Side-chain changes in a minibinder against an archaeal redox protein

The target is a redox protein from Methanomicrobiales, a regulator of disulfide bond formation, and the sequence shown may be one domain of it.

Target sequence: MRGADETIPDFSDLTCTNLMIRLKMLLKKAPDGTPVVCYVRRDQKDTVETPFSRSGYEVKVHKADTNRYRVSLTKCEEEPDL

Starting binder: SADYFLKGSPKALKEMLRIARKEKDKDKAVAKIRKVLKENGFGGLSDDAIQEIAEMLYDLLRNDPDIIAMVEN

A model of the two together, with the target as the first chain:
């Protein structure tokens, strides 16, 4: 049921630049505290995790299958930088 | 859908960055970005959806240092 109810977008075919743009657009529109979830390739995983972790997002990453990782990004209530 | 276009068009992203930097009037910049989007495969989206995407791209391309750096590379 999980994939069928709310199809988690698979961004594994995006460039890292377009992936970052897409995620920032989704996070802009997401209600506070609502995670943005997607699938990415292994080589995209670190490109997403490090910048968002430094920017104060909660980042969760779980291996989904051989070539894909499920990434969850949630906006934190307080920004660490003043 | 529309995010597929963004993946496939690094020249369009660089052109939109150039527009966002040079055109100080936001409404004019967004109108030019919409034209770039339509020329690069957004023909199936409504004008309201293209406007929303163009406004978000304008904001990111002017204000987000990570996005700016990635588009320039």
């Amino acid at each position: 049921m999980r994939g069928a109810d709310e199809t988690i977008p698979d961004f594994s075919d995006l460039t890292c630049t377009n992936l970052m743009i897409r995620l920032k657009m989704l996070l802009k529109k997401a209600p506070d505290g609502t995670p943005v979830v997607c699938y990415v390739r292994r080589d995209q995983k670190d490109t997403v995790e490090t910048p968002f972790s430094r920017s104060g997002y909660e980042v969760k990453v779980h291996k989904a299958d051989t070539n894909r990782y499920r990434v969850s990004l949630t906006k934190c209530e307080e920004e660490p930088d003043l | 859908s529309a995010d597929y276009f963004l993946k496939g068009s690094p020249k369009a992203l660089k052109e939109m960055l150039r527009i966002a930097r040079k055109e100080k009037d936001k409404d004019k910049a967004v109108a030019k970005i919409r034209k770039v989007l339509k020329e690069n495969g957004f023909g199936g989206l409504s004008d309201d959806a293209i406007q929303e995407i163009a406004e978000m791209l304008y904001d990111l391309l002017r204000n987000d240092p990570d996005i700016i750096a990635m588009v320039e590379n």

Every structure and outcome here comes from computation, and none has been tested in the laboratory.

1. We begin with two changes to the binder, leucine 13 to glutamine and methionine 56 to tryptophan. Predicted binding is much weaker than for the starting design, which is our baseline. In that design, Leu13 of the binder's first helix rests against the target's Ile21, while Met56 of its third helix lies against the target's Met25 and Lys29. The variant cannot be placed on the target with confidence, so we have no new contacts to inspect. Glutamine brings a polar amide to a greasy contact, and tryptophan puts a rigid double ring where a flexible chain was. Either could be responsible, and we keep neither.

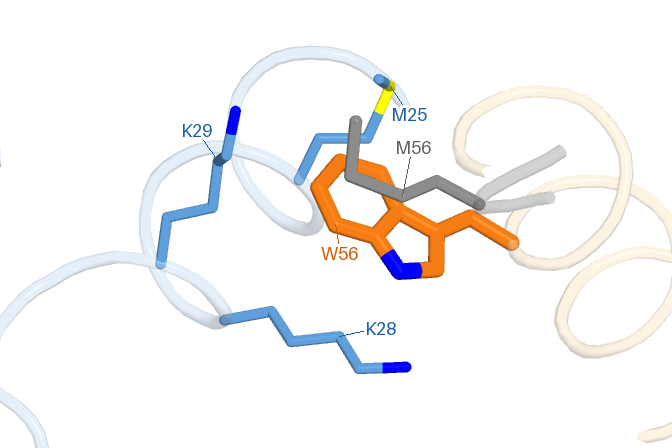
Methionine 56 to tryptophan beside the target's Met25, Lys28 and Lys29, with the old side chain in gray, the new one in orange and target residues in blue. The close-ups each come from a single predicted structure, whose polar contacts are dashed; the text goes by what most predictions agree on, which may be fewer bonds.

2. Now we change methionine 56 to arginine, on its own. The prediction is for weaker binding, again without a reliable arrangement of the two proteins. Methionine offers an uncharged surface to the target's Met25 and Lys29. Arginine is also long and flexible, but it carries a positive charge toward a stretch of target helix that already holds Lys28 and Lys29. Repulsion and a poorer nonpolar fit are both plausible, and Met56 stays.

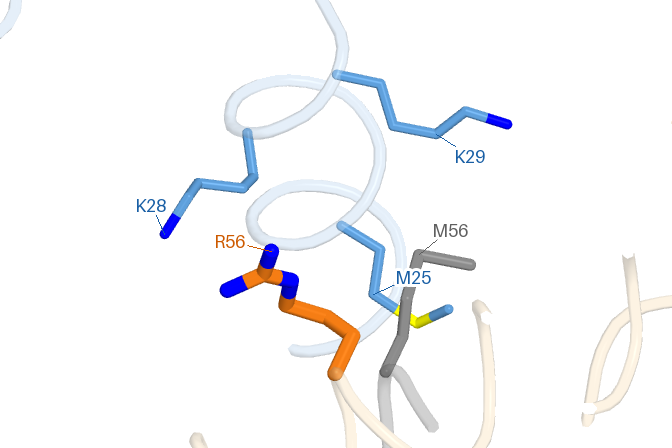
Methionine 56 to arginine, with the target's Met25, Lys28 and Lys29.

3. This variant combines tyrosine 4 to lysine with leucine 60 to valine. Binding is predicted to be much weaker. In the baseline, Tyr4 sits in the binder's opening loop against the target's Asp13, and Leu60, in the third helix, leans on the target's Lys24. Remember that a lysine has a long hydrocarbon stem, which a leucine can cover. Valine is shorter and less comfortable in a helix, while lysine at position 4 gives up an aromatic surface. With two changes and no trustworthy model of the complex, we cannot divide the blame.

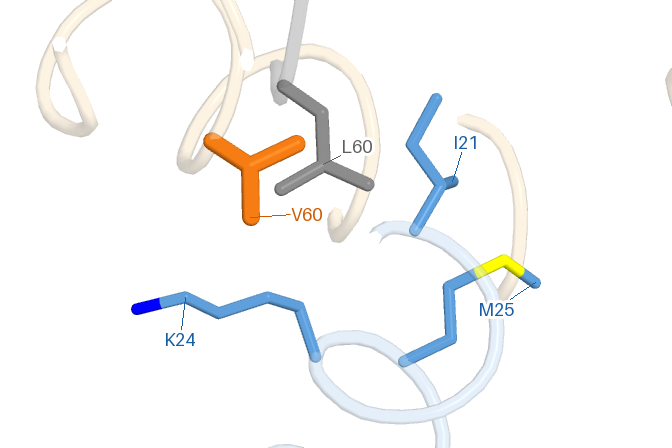
Leucine 60 to valine, near the target's Ile21, Lys24 and Met25.

4. Next, leucine 60 to threonine is the only change. Predicted binding weakens, and the binder's position becomes uncertain. Threonine has roughly the shape of valine, with a hydroxyl in place of one methyl group. It probably offers too little nonpolar surface to replace leucine against the stem of the target's Lys24.

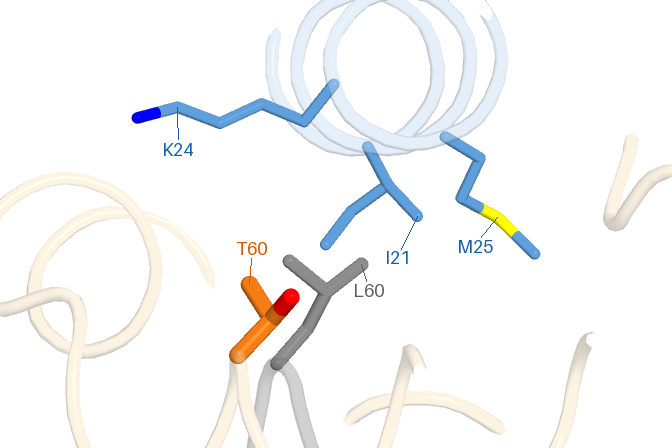
Leucine 60 to threonine, near the target's Ile21, Lys24 and Met25.

5. At the same position, we take leucine 60 to methionine. Here the computed binding is much weaker, with no dependable placement on the target. Methionine is hydrophobic and close to leucine in volume, so greasiness alone does not seem to be enough beside the target's Lys24. Leucine's compact, forked shape may be what fits, although the contacts do not explain why so mild a substitution costs so much.

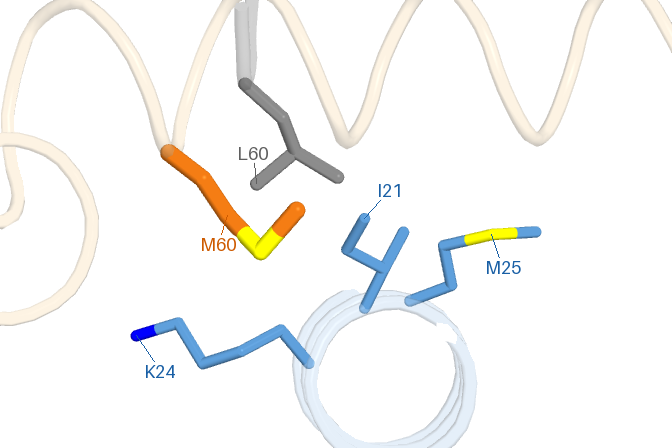
Leucine 60 to methionine, with the target's Ile21, Lys24 and Met25 alongside.

6. We move to the binder's fourth helix and change methionine 70 to lysine and valine 71 to isoleucine. The pair gives weaker predicted binding. In the baseline, Met70 nestles against the target's Cys16, Thr17 and Met20, whereas Val71 only grazes Thr17. No convincing complex emerges for the variant. Putting a charged lysine on that uncharged patch is the more obvious suspect, but the larger isoleucine has not been tested separately. Both changes are dropped.

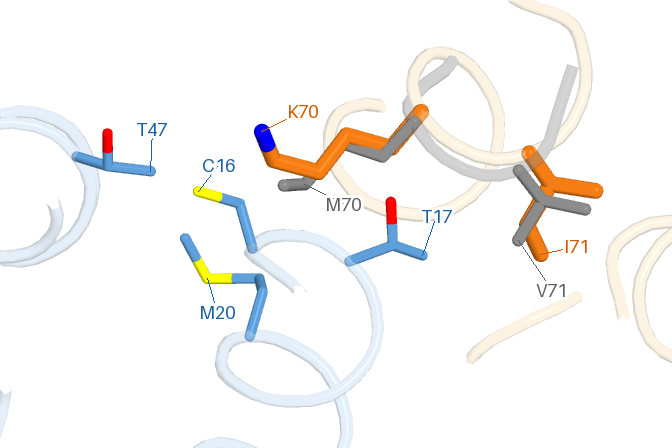
Methionine 70 to lysine and valine 71 to isoleucine, with the target's Cys16, Thr17, Met20 and Thr47.

7. Back in the third helix, we change aspartate 59 to glutamate and leucine 60 to tryptophan. Predicted binding comes out weaker than the baseline. The binder's Asp59 forms a salt bridge with the target's Lys28, right beside the contact between Leu60 and the target's Lys24. Glutamate keeps the charge and extends it by one carbon, while tryptophan adds considerable bulk. The variant's placement is too uncertain to tell us whether the salt bridge survives.

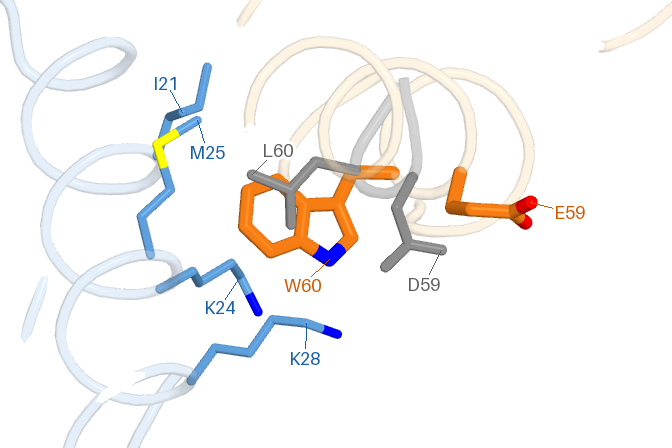
Leucine 60 to tryptophan and aspartate 59 to glutamate, with the target's Ile21, Lys24, Met25 and Lys28.

8. Here is leucine 60 to tryptophan by itself. Binding is predicted to be much weaker, so this change can do damage without the glutamate. The large ring may not fit the space that leucine fills beside the target's Lys24. The pair in variant 7 loses less, but neither variant yields a reliable complex, so that is thin evidence for any benefit from glutamate. The starting design remains the baseline.

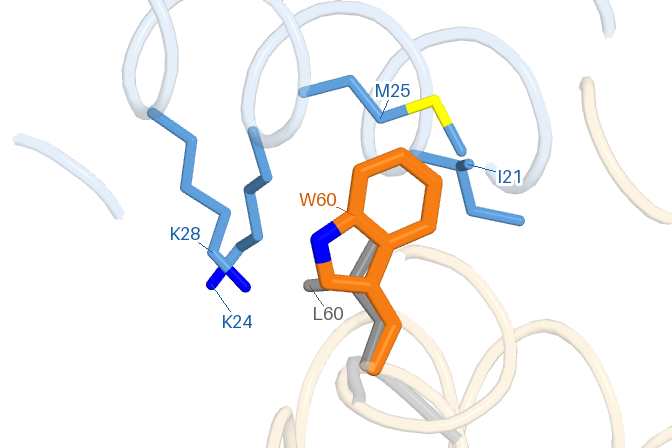
Leucine 60 to tryptophan, with the variant laid onto the earlier design's pose and the target's Ile21, Lys24, Met25 and Lys28 drawn.

9. We return to the fourth helix with methionine 70 to phenylalanine. The result is much weaker predicted binding, and the binder finds no well-defined position. Methionine can bend to follow the surface made by the target's Cys16, Thr17 and Met20, which a flat, rigid ring cannot do as easily. Taken with the lysine in variant 6, this suggests that the site prefers a side chain that is both uncharged and pliable.

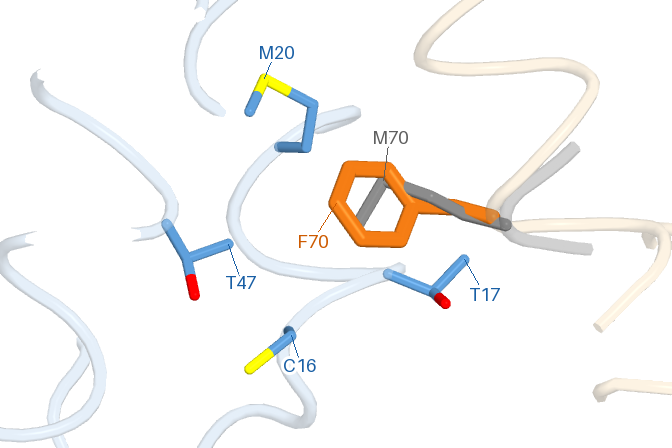
Methionine 70 to phenylalanine, beside the target's Cys16, Thr17, Met20 and Thr47.

10. In the opening loop, we change aspartate 3 to asparagine. Predicted binding is about the same. The binder's Asp3 makes a salt bridge with the target's Arg22, whereas the neutral asparagine loses that pairing and just brushes the target's Asp13. A salt bridge near a chain end may be worth little, since such ends tend to be mobile and water competes for both charges. With nothing gained, we keep Asp3.

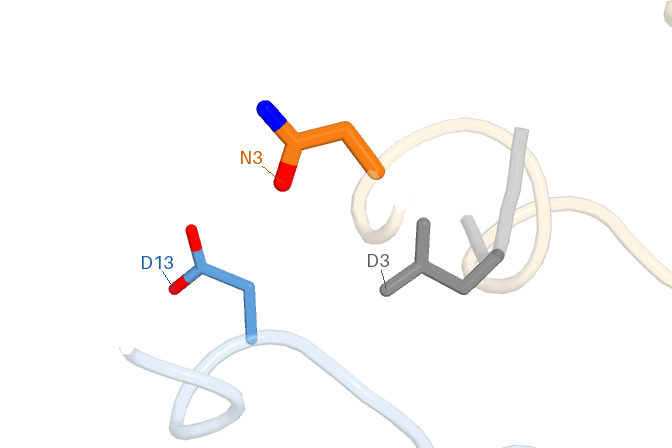
Aspartate 3 to asparagine near the target's Asp13, with the old binder laid onto the new pose.

11. Now we pair aspartate 3 to glutamate with tyrosine 4 to phenylalanine. Again, predicted binding is essentially unchanged. Glu3 keeps the negative charge but makes only slight contact with the target's Arg22, and Phe4 has no consistent partner where tyrosine touched the target's Asp13. Two contacts fade at no evident cost, which suggests that this end of the loop contributes little in the starting design. Neither change is retained.

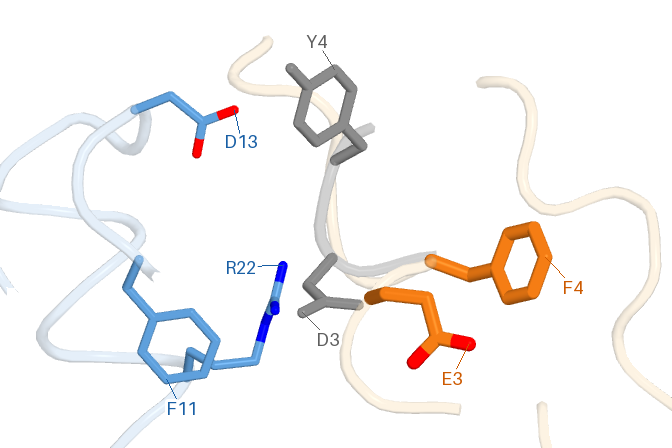
Aspartate 3 to glutamate and tyrosine 4 to phenylalanine, with the target's Phe11, Asp13 and Arg22.

12. Further along the loop, we change leucine 6 to alanine and glycine 8 to tyrosine. Predicted binding is much stronger. Before the changes, the binder's Leu6 lies against the target's Asn18 and hydrogen bonds to it through the backbone, while Gly8 hardly reaches that residue. Afterward, Ala6 only skims the target's Asn18 and Arg22. The backbone hydrogen bond to Asn18 now comes from Tyr8, which also settles against the target's Ile21.

Notice that the loop's anchor has shifted by two residues. Tyrosine supplies a broad surface where glycine has no side chain, and the smaller alanine may give the loop room to adjust. That is an interpretation, because neither change is tested alone. We carry both forward as the new baseline.

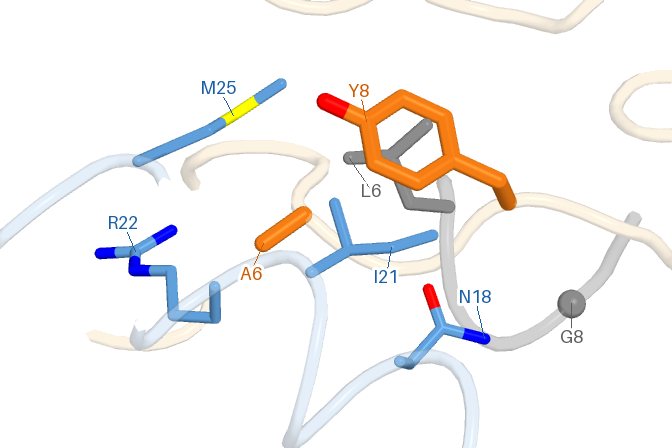
Leucine 6 to alanine and glycine 8 to tyrosine, with the old binder laid onto the new pose and the target's Asn18, Ile21, Arg22 and Met25 drawn.

13. On this baseline, we change isoleucine 67 to leucine in the fourth helix. There is no appreciable shift in predicted binding. Ile67 touches the target's Met20, Ile21 and Lys24, while leucine keeps only Ile21. The binder's Asp66 trades its salt bridge with the target's Lys24 for one with the target's Arg54, and the binder's Leu60 loses a contact it has with the target's Met25 in this baseline. The new pairing may offset the losses, but there is no net gain, and Ile67 stays.

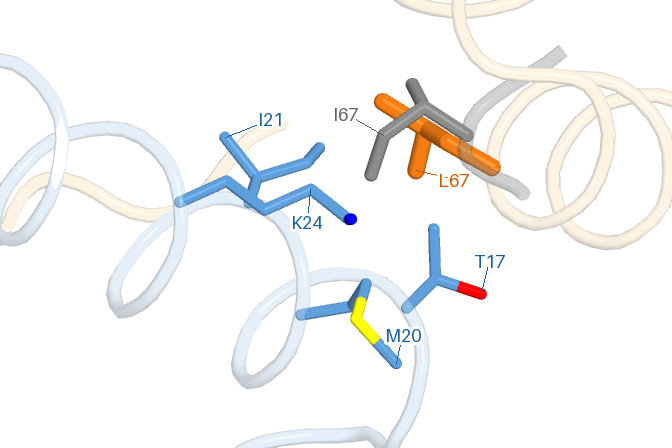
Isoleucine 67 to leucine, among the target's Thr17, Met20, Ile21 and Lys24.

14. We combine tyrosine 8 to tryptophan with isoleucine 67 to leucine. This time predicted binding is weaker. Trp8 keeps the backbone hydrogen bond to the target's Asn18 and spreads across Asn18, Ile21 and Met25, and the binder's Ile53 also gains contact with that methionine. As before, Leu67 holds only the target's Ile21, and the binder loses the contacts of Leu60 with Met25 and of Asp66 with Lys24. This time no bridge to the target's Arg54 appears.

Since Leu67 alone makes little difference, suspicion falls on tryptophan or on the combination. The larger ring may disturb the neighboring fit even as it touches more of the target. We keep Tyr8 and Ile67.

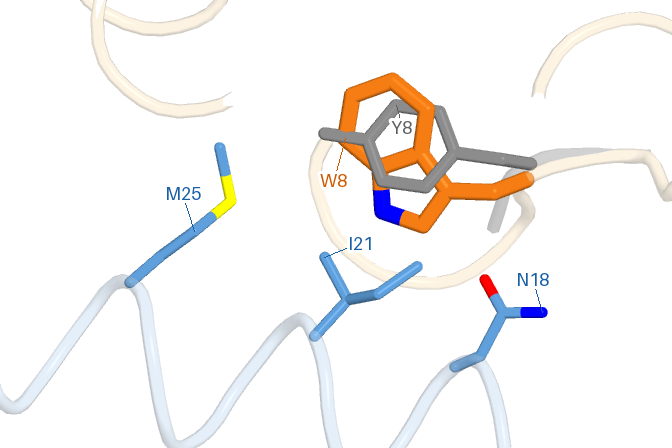
Tyrosine 8 to tryptophan, with the target's Asn18, Ile21 and Met25.

15. The next change is lysine 7 to alanine, in the opening loop. Predicted binding holds roughly level. In the baseline, the binder's Lys7 rests on the target's Leu14, whereas alanine loses that contact and has only a glancing one with the target's Asn18. The long side chain therefore seems dispensable here, but removing it brings no advantage, and Lys7 remains.

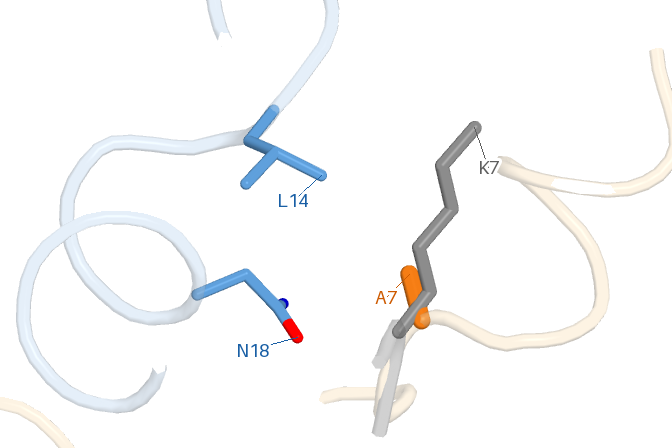
Lysine 7 to alanine, near the target's Leu14 and Asn18.

16. Staying in the loop, we change phenylalanine 5 to proline. Binding is predicted to be stronger. Phe5 has no lasting contact with the target, and Pro5 makes only a faint one with the target's Arg22. The clearer difference is next door, where the binder's Ala6 now lies against the target's Leu14. Proline restricts the backbone, so it may hold the loop in a shape that presents its neighbors better. Pro5 joins Ala6 and Tyr8 in the baseline.

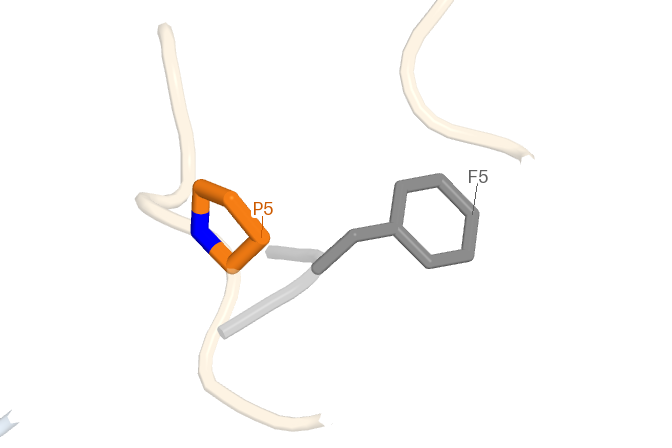
Phenylalanine 5 to proline, with no target residue close enough to be drawn.

17. We now change phenylalanine 42 to leucine, in a connecting loop, and aspartate 47 to glutamate, in the third helix. Together they make predicted binding weaker. Neither position has a persistent contact with the target before or after, yet the binder's Ala6 loses its contact with the target's Leu14. An indirect effect through the binder's own fold is possible, but the contacts do not reveal a mechanism or which change matters. We discard both.

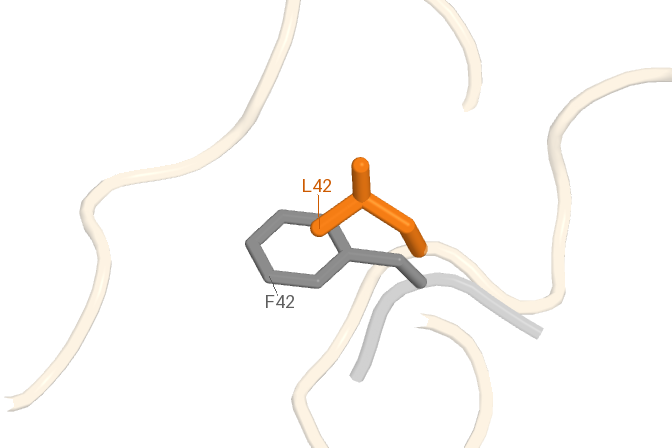
Phenylalanine 42 to leucine, with no target residue near enough to be shown.

18. We change leucine 60 to arginine. Even with the remodeled loop in place, predicted binding is much weaker, and the complex can no longer be modeled with confidence. Arginine replaces leucine's nonpolar contact with the target's Lys24 and brings a like charge close to it. Repulsion may contribute, but uncharged replacements also lose ground here. The explanation that covers them all is a close requirement for leucine's size and shape.

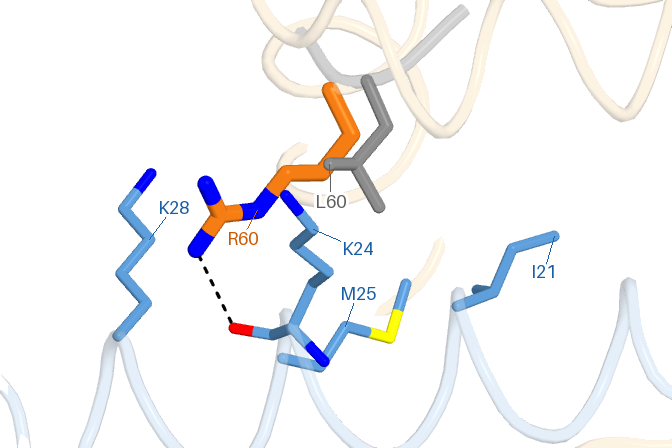
Leucine 60 to arginine, with the target's Ile21, Lys24, Met25 and Lys28.

19. In the third helix, we change isoleucine 50 to leucine. Predicted binding stays about where it was. Neither side chain makes regular contact with the target, and the two are equal in size and similarly hydrophobic, so the binder probably accommodates either. The baseline keeps Ile50.

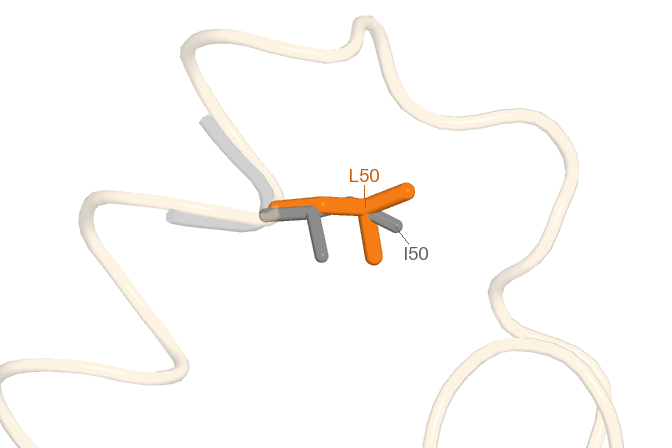
Isoleucine 50 to leucine, with no target residue close enough to be drawn.

The best design overall is variant 16, which carries phenylalanine 5 to proline, leucine 6 to alanine and glycine 8 to tyrosine. Its interface is modeled with confidence, and its predicted binding is much stronger than that of the starting design.

Final binder: SADYPAKYSPKALKEMLRIARKEKDKDKAVAKIRKVLKENGFGGLSDDAIQEIAEMLYDLLRNDPDIIAMVEN

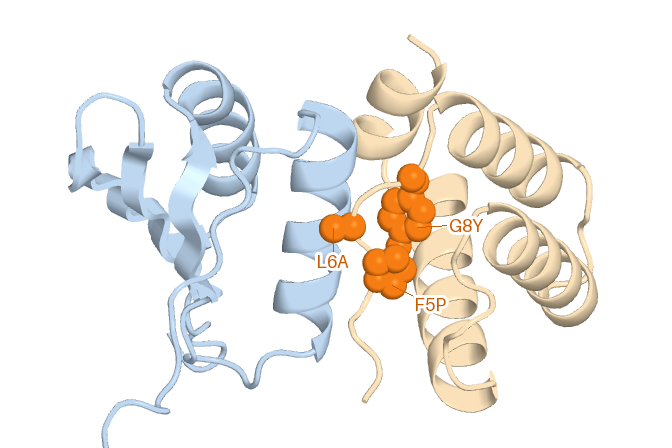
The whole final complex, with the target in pale blue, the binder in pale orange and the side chains that differ from the start as orange spheres.

So what does this target want from a binder? The predictions favor nonpolar side chains laid along the target helix that runs from Cys16 to Lys29. The binder's Leu13 covers the target's Ile21, Met56 and Leu57 meet Met25, Leu60 leans on Lys24, Ile67 spans Met20, Ile21 and Lys24, and Met70 fits against Cys16, Thr17 and Met20. Leucine at 60 and the flexible methionines at 56 and 70 fare better than every replacement tried, while position 67 also accepts leucine. Around them, the binder's Glu52 pairs with the target's Lys29, Asp59 with Lys28, and Asp64 and Asp66 with Lys24, though none of these acidic residues is changed in isolation.

In the opening loop, the predictions favor proline at 5 and the pairing of alanine at 6 with tyrosine at 8. In the final model, Tyr8 holds the target's Asn18 and Ile21, and Ala6 meets its Leu14 and Arg22. The binder's Tyr4 reaches the target's Arg22 and Lys29, and Lys7 bridges to its Asp13, although positions 3, 4 and 7 tolerate some substitution in earlier baselines. The predictions argue against positive charges or bulky rings at 56, 60 and 70, against shortening Leu60, and against assuming that a larger ring at 8, or a mild change away from the interface, comes at no cost.